# Designing a minibinder against an HNH nuclease domain

The target is an HNH nuclease domain-containing protein from the Terrabacteria group.

Target sequence, possibly one domain of the protein: MHYYKSLKNKILISDKKRCCYYFTTEANSGIPMTYDHIQLLSKGGKTSFKNLCLACRSCNELKSDYTEAMDPLTGETAPIFNPRTQIWFDNFKWSPDSTKVEGLTAIGRATIVALRMNNAVIVVARRR

Starting binder sequence: DEFDAGVQPFEEDPADVAALRDLATNPAMPDDVKFERLEDLAIKWARANGVAGMKFFLYLAKKNGVIDSEEASDLMR

Structure prediction before any mutation:
Amino acid sequence: MHYYKSLKNKILISDKKRCCYYFTTEANSGIPMTYDHIQLLSKGGKTSFKNLCLACRSCNELKSDYTEAMDPLTGETAPIFNPRTQIWFDNFKWSPDSTKVEGLTAIGRATIVALRMNNAVIVVARRR
Amino acid sequence: DEFDAGVQPFEEDPADVAALRDLATNPAMPDDVKFERLEDLAIKWARANGVAGMKFFLYLAKKNGVIDSEEASDLMR
Repeated sequence: MHYYKSLKNKILISDKKRCCYYFTTEANSGIPMTYDHIQLLSKGGKTSFKNLCLACRSCNELKSDYTEAMDPLTGETAPIFNPRTQIWFDNFKWSPDSTKVEGLTAIGRATIVALRMNNAVIVVARRR
Repeated sequence: DEFDAGVQPFEEDPADVAALRDLATNPAMPDDVKFERLEDLAIKWARANGVAGMKFFLYLAKKNGVIDSEEASDLMR
């Protein structure tokens, strides 16, 4: 339908062709981008700008239907980063050599673990 | 694979097929309204029959020309 294609184009532009979690493009990583429902349709999450984000296929698959994960620093459960309500740089920063992502908050640390944001593929993509 | 031999296959509901055909062919309905009604039906199926039931409904929606393969794949996640 035209509605969905138009919405995906808005998402692509708004997210600057970058995965909202890994913060890398398909051009840099070689990983295809997908349009991820932040809350799945089976859980009542409808297709809208606030419930869609651009995500690499790896992030989309690992996130699945999870909305929270354990923060490895504190052992407490924290929400997974929501790219439509939260700011990336409030929860993450690049390592000094720009090859890894560091979690600044319980949300950031839990998200890095749940989505395996520091795997070898992502390290390559960060060279941009 | 652990196929559940006791699970009945999902069957097409004539009311759902009729609703899908209206969504596919109704020129007076805006695409955003069509998409919302499709999703309402899919959520109804998920609540009644679980994720497997919702996926069956989305397959019917594709079969009846309401959504293409890309849309079906995106919604089934």

All structures and effects on binding described here are computational predictions, not measurements.

## The target's N-terminus

Round 1 changes E to N at position 71, in the binder's helix 4, and predicted affinity rises. The glutamate hydrogen bonds to the backbone of target M1 and rests against target Y4, whereas the shorter, neutral asparagine only grazes M1. Several contacts from helix 2 also lapse, but binder D31 settles against target H2, and binder R77 gains a backbone hydrogen bond with target H37 and contact with target N60. The benefit may come from this wider adjustment. The variant becomes the parent sequence, on which further mutations are made.

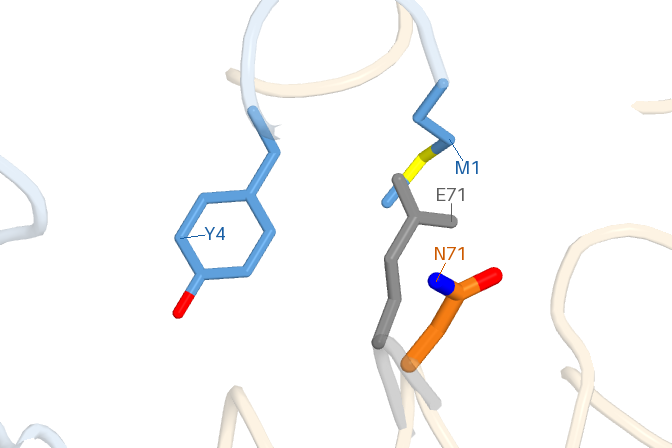
E to N at position 71 beside target M1 and Y4, with the old side chain gray, the new one orange and target residues blue. Throughout, dashed lines are the polar contacts of just the one model drawn; the text follows the consensus of the predictions, so the two can differ.

Round 2 changes F to Q at position 35, in helix 2, and the modelled interaction gets stronger. The phenylalanine touches target M1, Y3, Y4 and T47; glutamine keeps only M1 and Y3. Meanwhile, binder I43 recovers contacts with target L41 and G44 that lapsed in round 1. Removing the bulky ring may let the helix sit better along the target. Q35 joins N71 in the parent sequence.

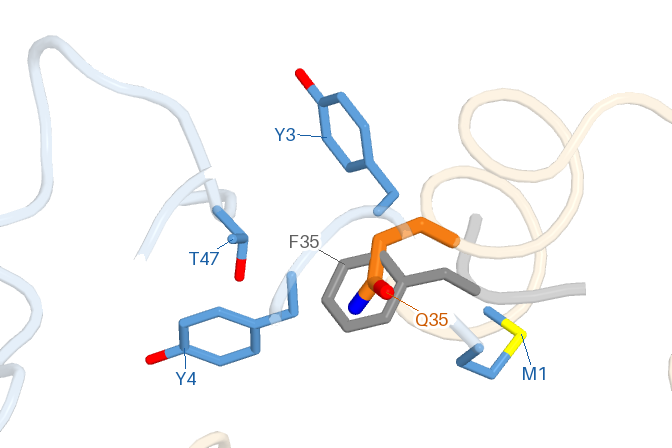
F to Q at position 35, with target M1, Y3, Y4 and T47.

## The target's L41 loop and its surroundings

In round 3, M to A at position 54, in helix 3, is computed to be strongly unfavorable. Methionine lies against target L41 and S42, and with alanine the binder can no longer be placed reliably on the target. A lone methyl group probably cannot fill the space that the long, nonpolar side chain occupies. The parent sequence keeps M54.

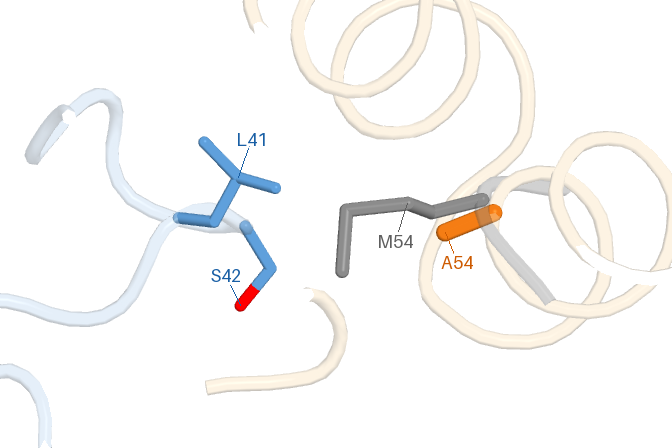
M to A at position 54, laid onto the earlier design's pose, with target L41 and S42.

Round 4 combines A to S at position 46, E to Y at position 70 and R to L at position 77. Predicted affinity falls sharply. In the parent sequence, A46 touches target S42, E70 forms a salt bridge with target K8, and R77 meets target T34, H37 and N60. The variant has no dependable binding geometry. Loss of the salt bridge is one plausible cause, but the mutations cannot be judged separately, and none is kept.

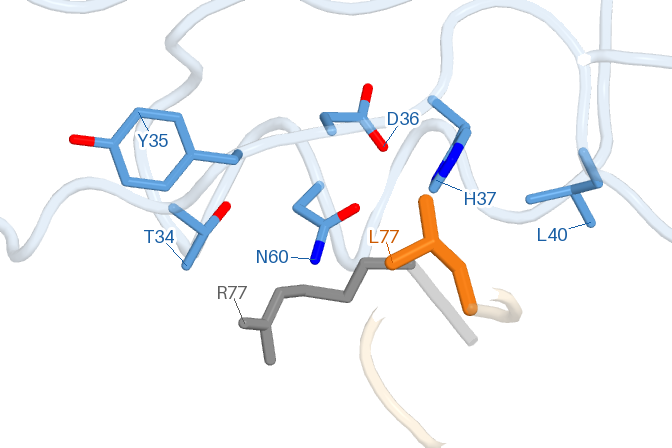
R to L at position 77, with target T34, Y35, D36, H37, L40 and N60.

With R to A at position 37, the round 5 variant is predicted to bind far worse. Binder R37, in helix 2, has no consistent contact with the target, yet the alanine variant's placement becomes uncertain. The contacts do not explain this result; the arginine may support the binder's own fold. R37 stays.

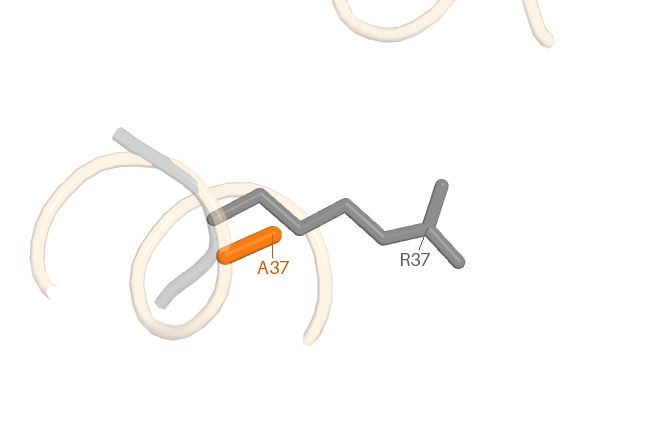
R to A at position 37, with no target residue near enough to be drawn.

Round 6 changes D to Y at position 40, also in helix 2, and the modelled interaction gets much weaker. The aspartate forms a salt bridge with target K46. Tyrosine finds no lasting partner, and binder I43 loses its own contact with that lysine. The negative charge may both attract the lysine and hold it where neighboring residues can reach it. The mutation is discarded.

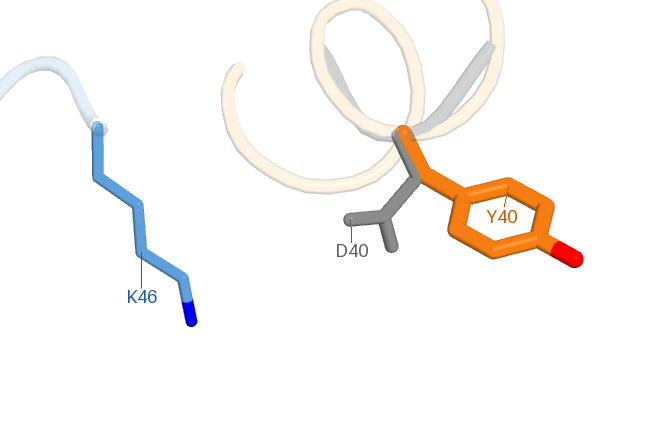
D to Y at position 40, with target K46.

Round 7 brings together K to F at position 34, E to L at position 36 and E to H at position 70, a set computed to be strongly unfavorable. In the parent sequence's model, K34 rests on target M1, E70 pairs with target K8, and E36 again shows a salt bridge to target K46 that had lapsed in round 1. The variant cannot be positioned with confidence. Removing acidic partners from both target lysines could be responsible, though no mutation is isolated. All three are dropped.

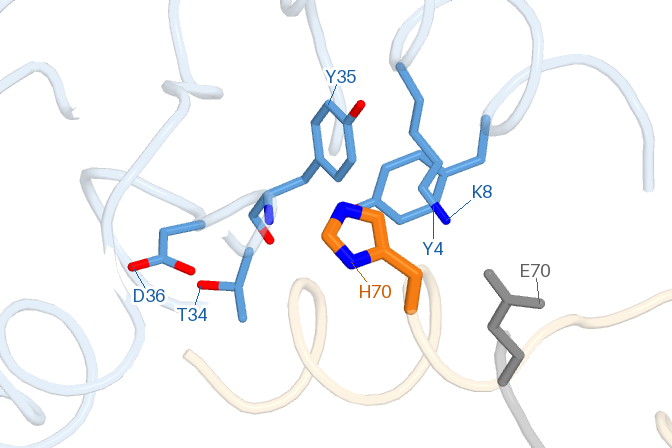
E to H at position 70, laid onto the earlier design's pose, with target Y4, K8, T34, Y35 and D36.

## The faces of binder helices 2 and 3

In round 8, I to Y at position 43 leaves predicted affinity about level. Isoleucine lies across target L41, G44 and K46, while tyrosine covers S42, K43 and G44 of the same loop. The larger side chain appears to trade one patch for another of similar value. The parent sequence retains I43.

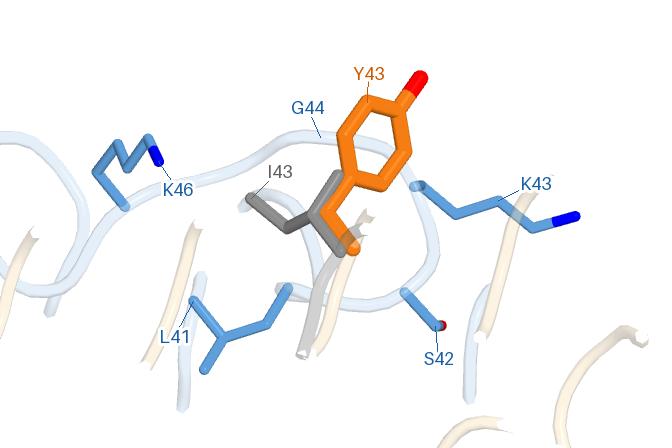
I to Y at position 43, with target L41, S42, K43, G44 and K46.

Round 9 changes K to L at position 34, and the variant is predicted to bind about as well as the parent sequence. Both side chains lean on target M1, suggesting that this contact uses the lysine's hydrocarbon stem more than its charge. Binder D32 loses touch with target Y3, and binder Q35 with target M1, at no evident net cost. K34 stays.

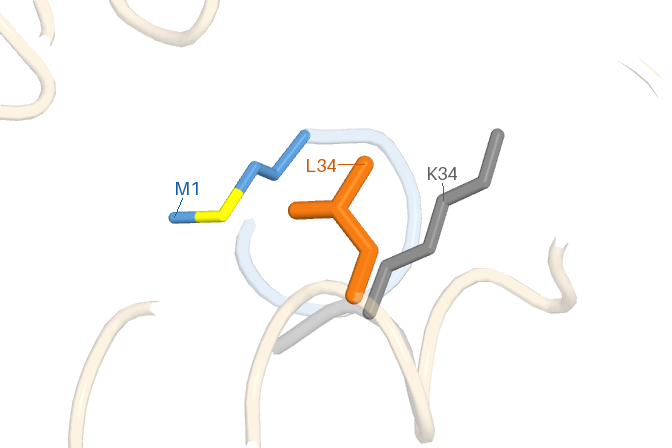
K to L at position 34, with target M1.

Round 10 combines V to I at position 17, D to E at position 31 and I to Q at position 43. The modelled interaction is essentially unchanged. Binder position 17 makes no regular target contact with either residue, while E31 adds a hydrogen bond to the backbone of target H2. Binder Q43 hydrogen bonds to target K46 and the backbones of target L41 and G45, but gives up some of isoleucine's packing. New hydrogen bonds need not bring a net gain, since polar groups must shed water to form them. The set is not adopted.

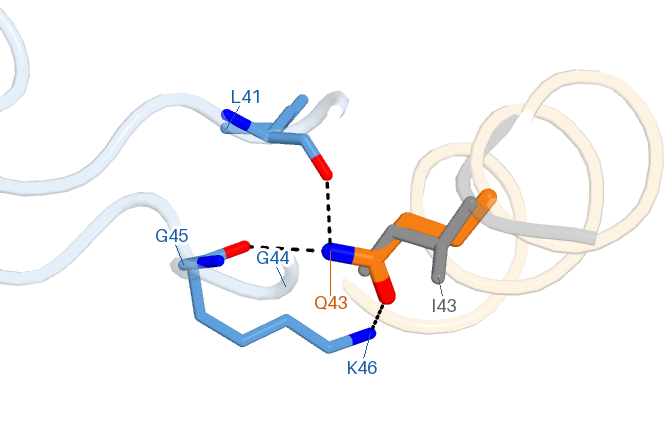
I to Q at position 43, with target L41, G44, G45 and K46.

Round 11 changes M to V at position 54, and predicted affinity falls. Valine still touches target S42 but no longer reaches target L41, and a new contact between binder A42 and that leucine does not make up the difference. The penalty is milder than with alanine, consistent with valine filling part of methionine's space. M54 remains.

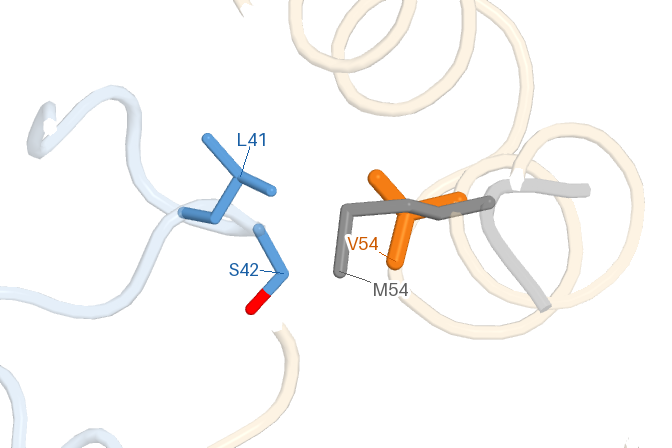
M to V at position 54, with target L41 and S42.

In round 12, I to V at position 43 is computed to be strongly unfavorable. Valine is just one carbon smaller, yet it loses target G44 and K46 and only brushes target L41. Binder L38 also parts from target M1. Since tyrosine is tolerated here, as is glutamine in combination, reach seems to matter more than strictly nonpolar character. The parent sequence is unchanged.

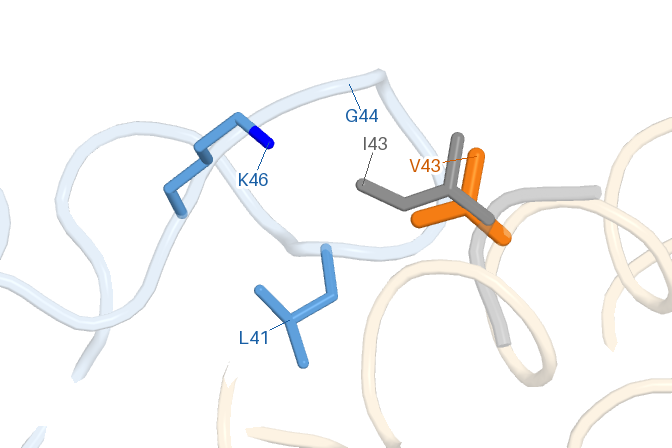
I to V at position 43, with target L41, G44 and K46.

## The surface from target Y4 to the L41 loop

Round 13 combines Q to V at position 35, E to Y at position 36 and N to T at position 71. The variant is predicted to bind better. Binder V35 keeps target M1 and Y3 and adds Y4, which binder T71 also touches, unlike the asparagine before it. Binder Y36 replaces the salt bridge to target K46 with packing and a backbone hydrogen bond. Binder E39 gains a hydrogen bond to target Y4, although binder D74 no longer lies against that ring. A better fit around target Y4 may contribute, but the credit belongs to the set, and all three mutations enter the parent sequence.

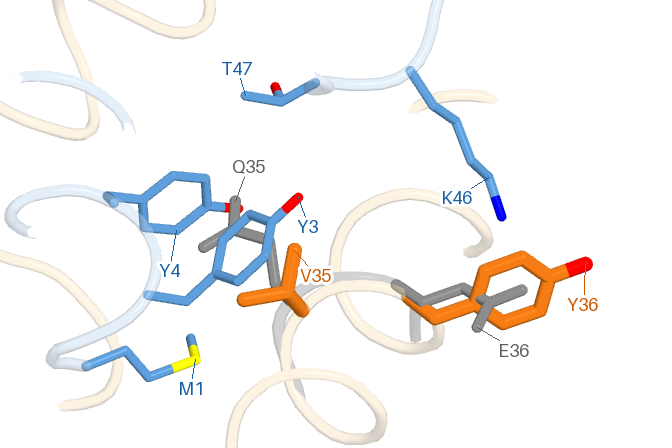
Q to V at position 35 and E to Y at position 36, with target M1, Y3, Y4, K46 and T47.

Round 14 changes Y to H at position 36, and the modelled interaction gets far weaker. Where tyrosine lies against target K46, the smaller, more polar histidine only skims target Y3, K46 and T47. Binder V35, E39 and L75 all lose contacts with target Y4, and gains elsewhere do not compensate. This suggests that the tyrosine helps seat the surrounding interface as well. Y36 is retained.

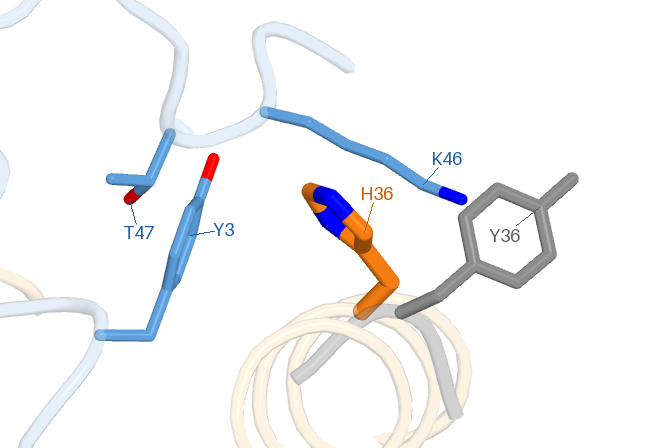
Y to H at position 36, with target Y3, K46 and T47.

Round 15 makes D to E at position 40, I to Q at position 43 and S to L at position 69, which together are computed to be neutral. Binder E40 preserves the salt bridge with target K46, supporting the idea that charge matters there. Binder Q43 covers the same target residues as isoleucine and again hydrogen bonds to the loop. Neither residue at binder position 69 engages the target consistently. The parent sequence stands.

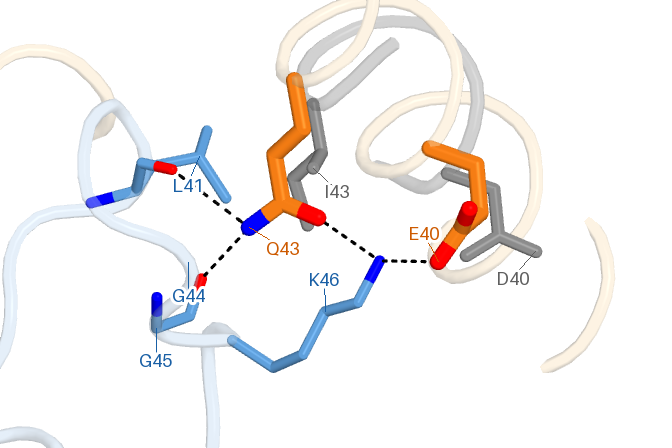
I to Q at position 43 and D to E at position 40, with target L41, G44, G45 and K46.

In round 16, M to S at position 54 makes predicted affinity fall steeply. The small, polar serine loses target L41 and scarcely reaches target S42. Farther away, binder V35, E39 and T71 lose their contacts with target Y4. As with alanine and valine, a shorter side chain apparently leaves the target loop undersupported. The mutation is not kept.

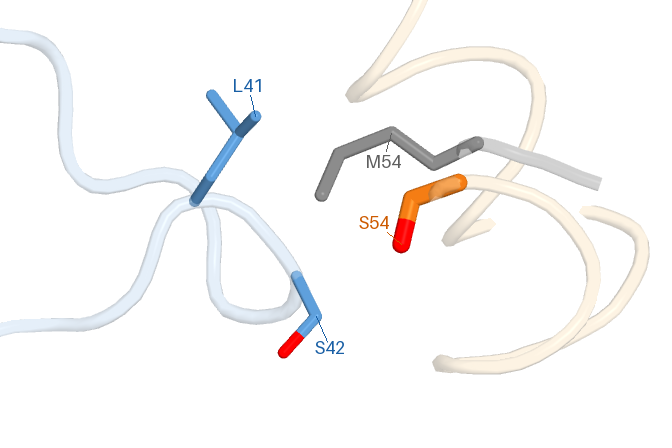
M to S at position 54, with target L41 and S42.

## The whole interface

The best design is the one from round 13, which has a confidently modelled interface and is predicted to bind far better than the start. Its net mutations are F to V at position 35, E to Y at position 36 and E to T at position 71.

Final binder sequence: DEFDAGVQPFEEDPADVAALRDLATNPAMPDDVKVYRLEDLAIKWARANGVAGMKFFLYLAKKNGVIDSETASDLMR

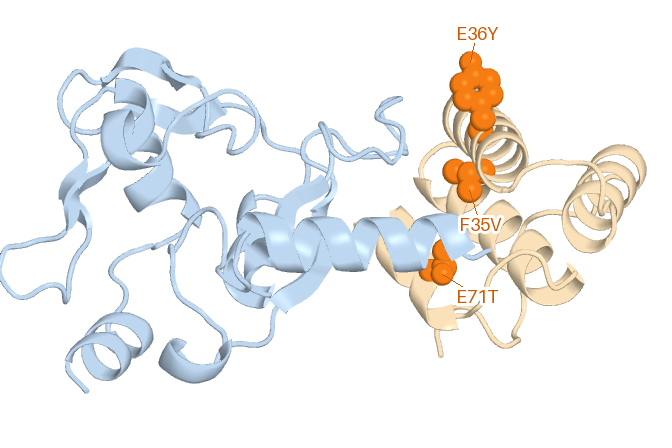
The whole final complex, with the target pale blue, the binder pale orange and the side chains that differ from the start as orange spheres.

The predictions favor a binder that holds both the target's loop from L41 to T47 and its N-terminal patch of M1, Y3 and Y4. At the loop, they favor long, nonpolar methionine at binder position 54, at least isoleucine's reach at 43, an acidic residue at 40, and tyrosine over histidine at 36. At the N-terminal patch, they favor something smaller than phenylalanine at binder position 35 and a short, neutral residue at 71, with valine and threonine supported only as a set with Y36. Binder E39 and L75 span both regions, though neither is varied.

The changes to avoid, by these predictions, are shortening binder residue 43 or 54, replacing the acid at 40 with tyrosine, and trimming R37 to alanine despite its lack of steady target contact. Binder E70, paired with target K8, and binder R77, beside target H37, are prudent to keep, although the evidence for them comes only from combined mutations.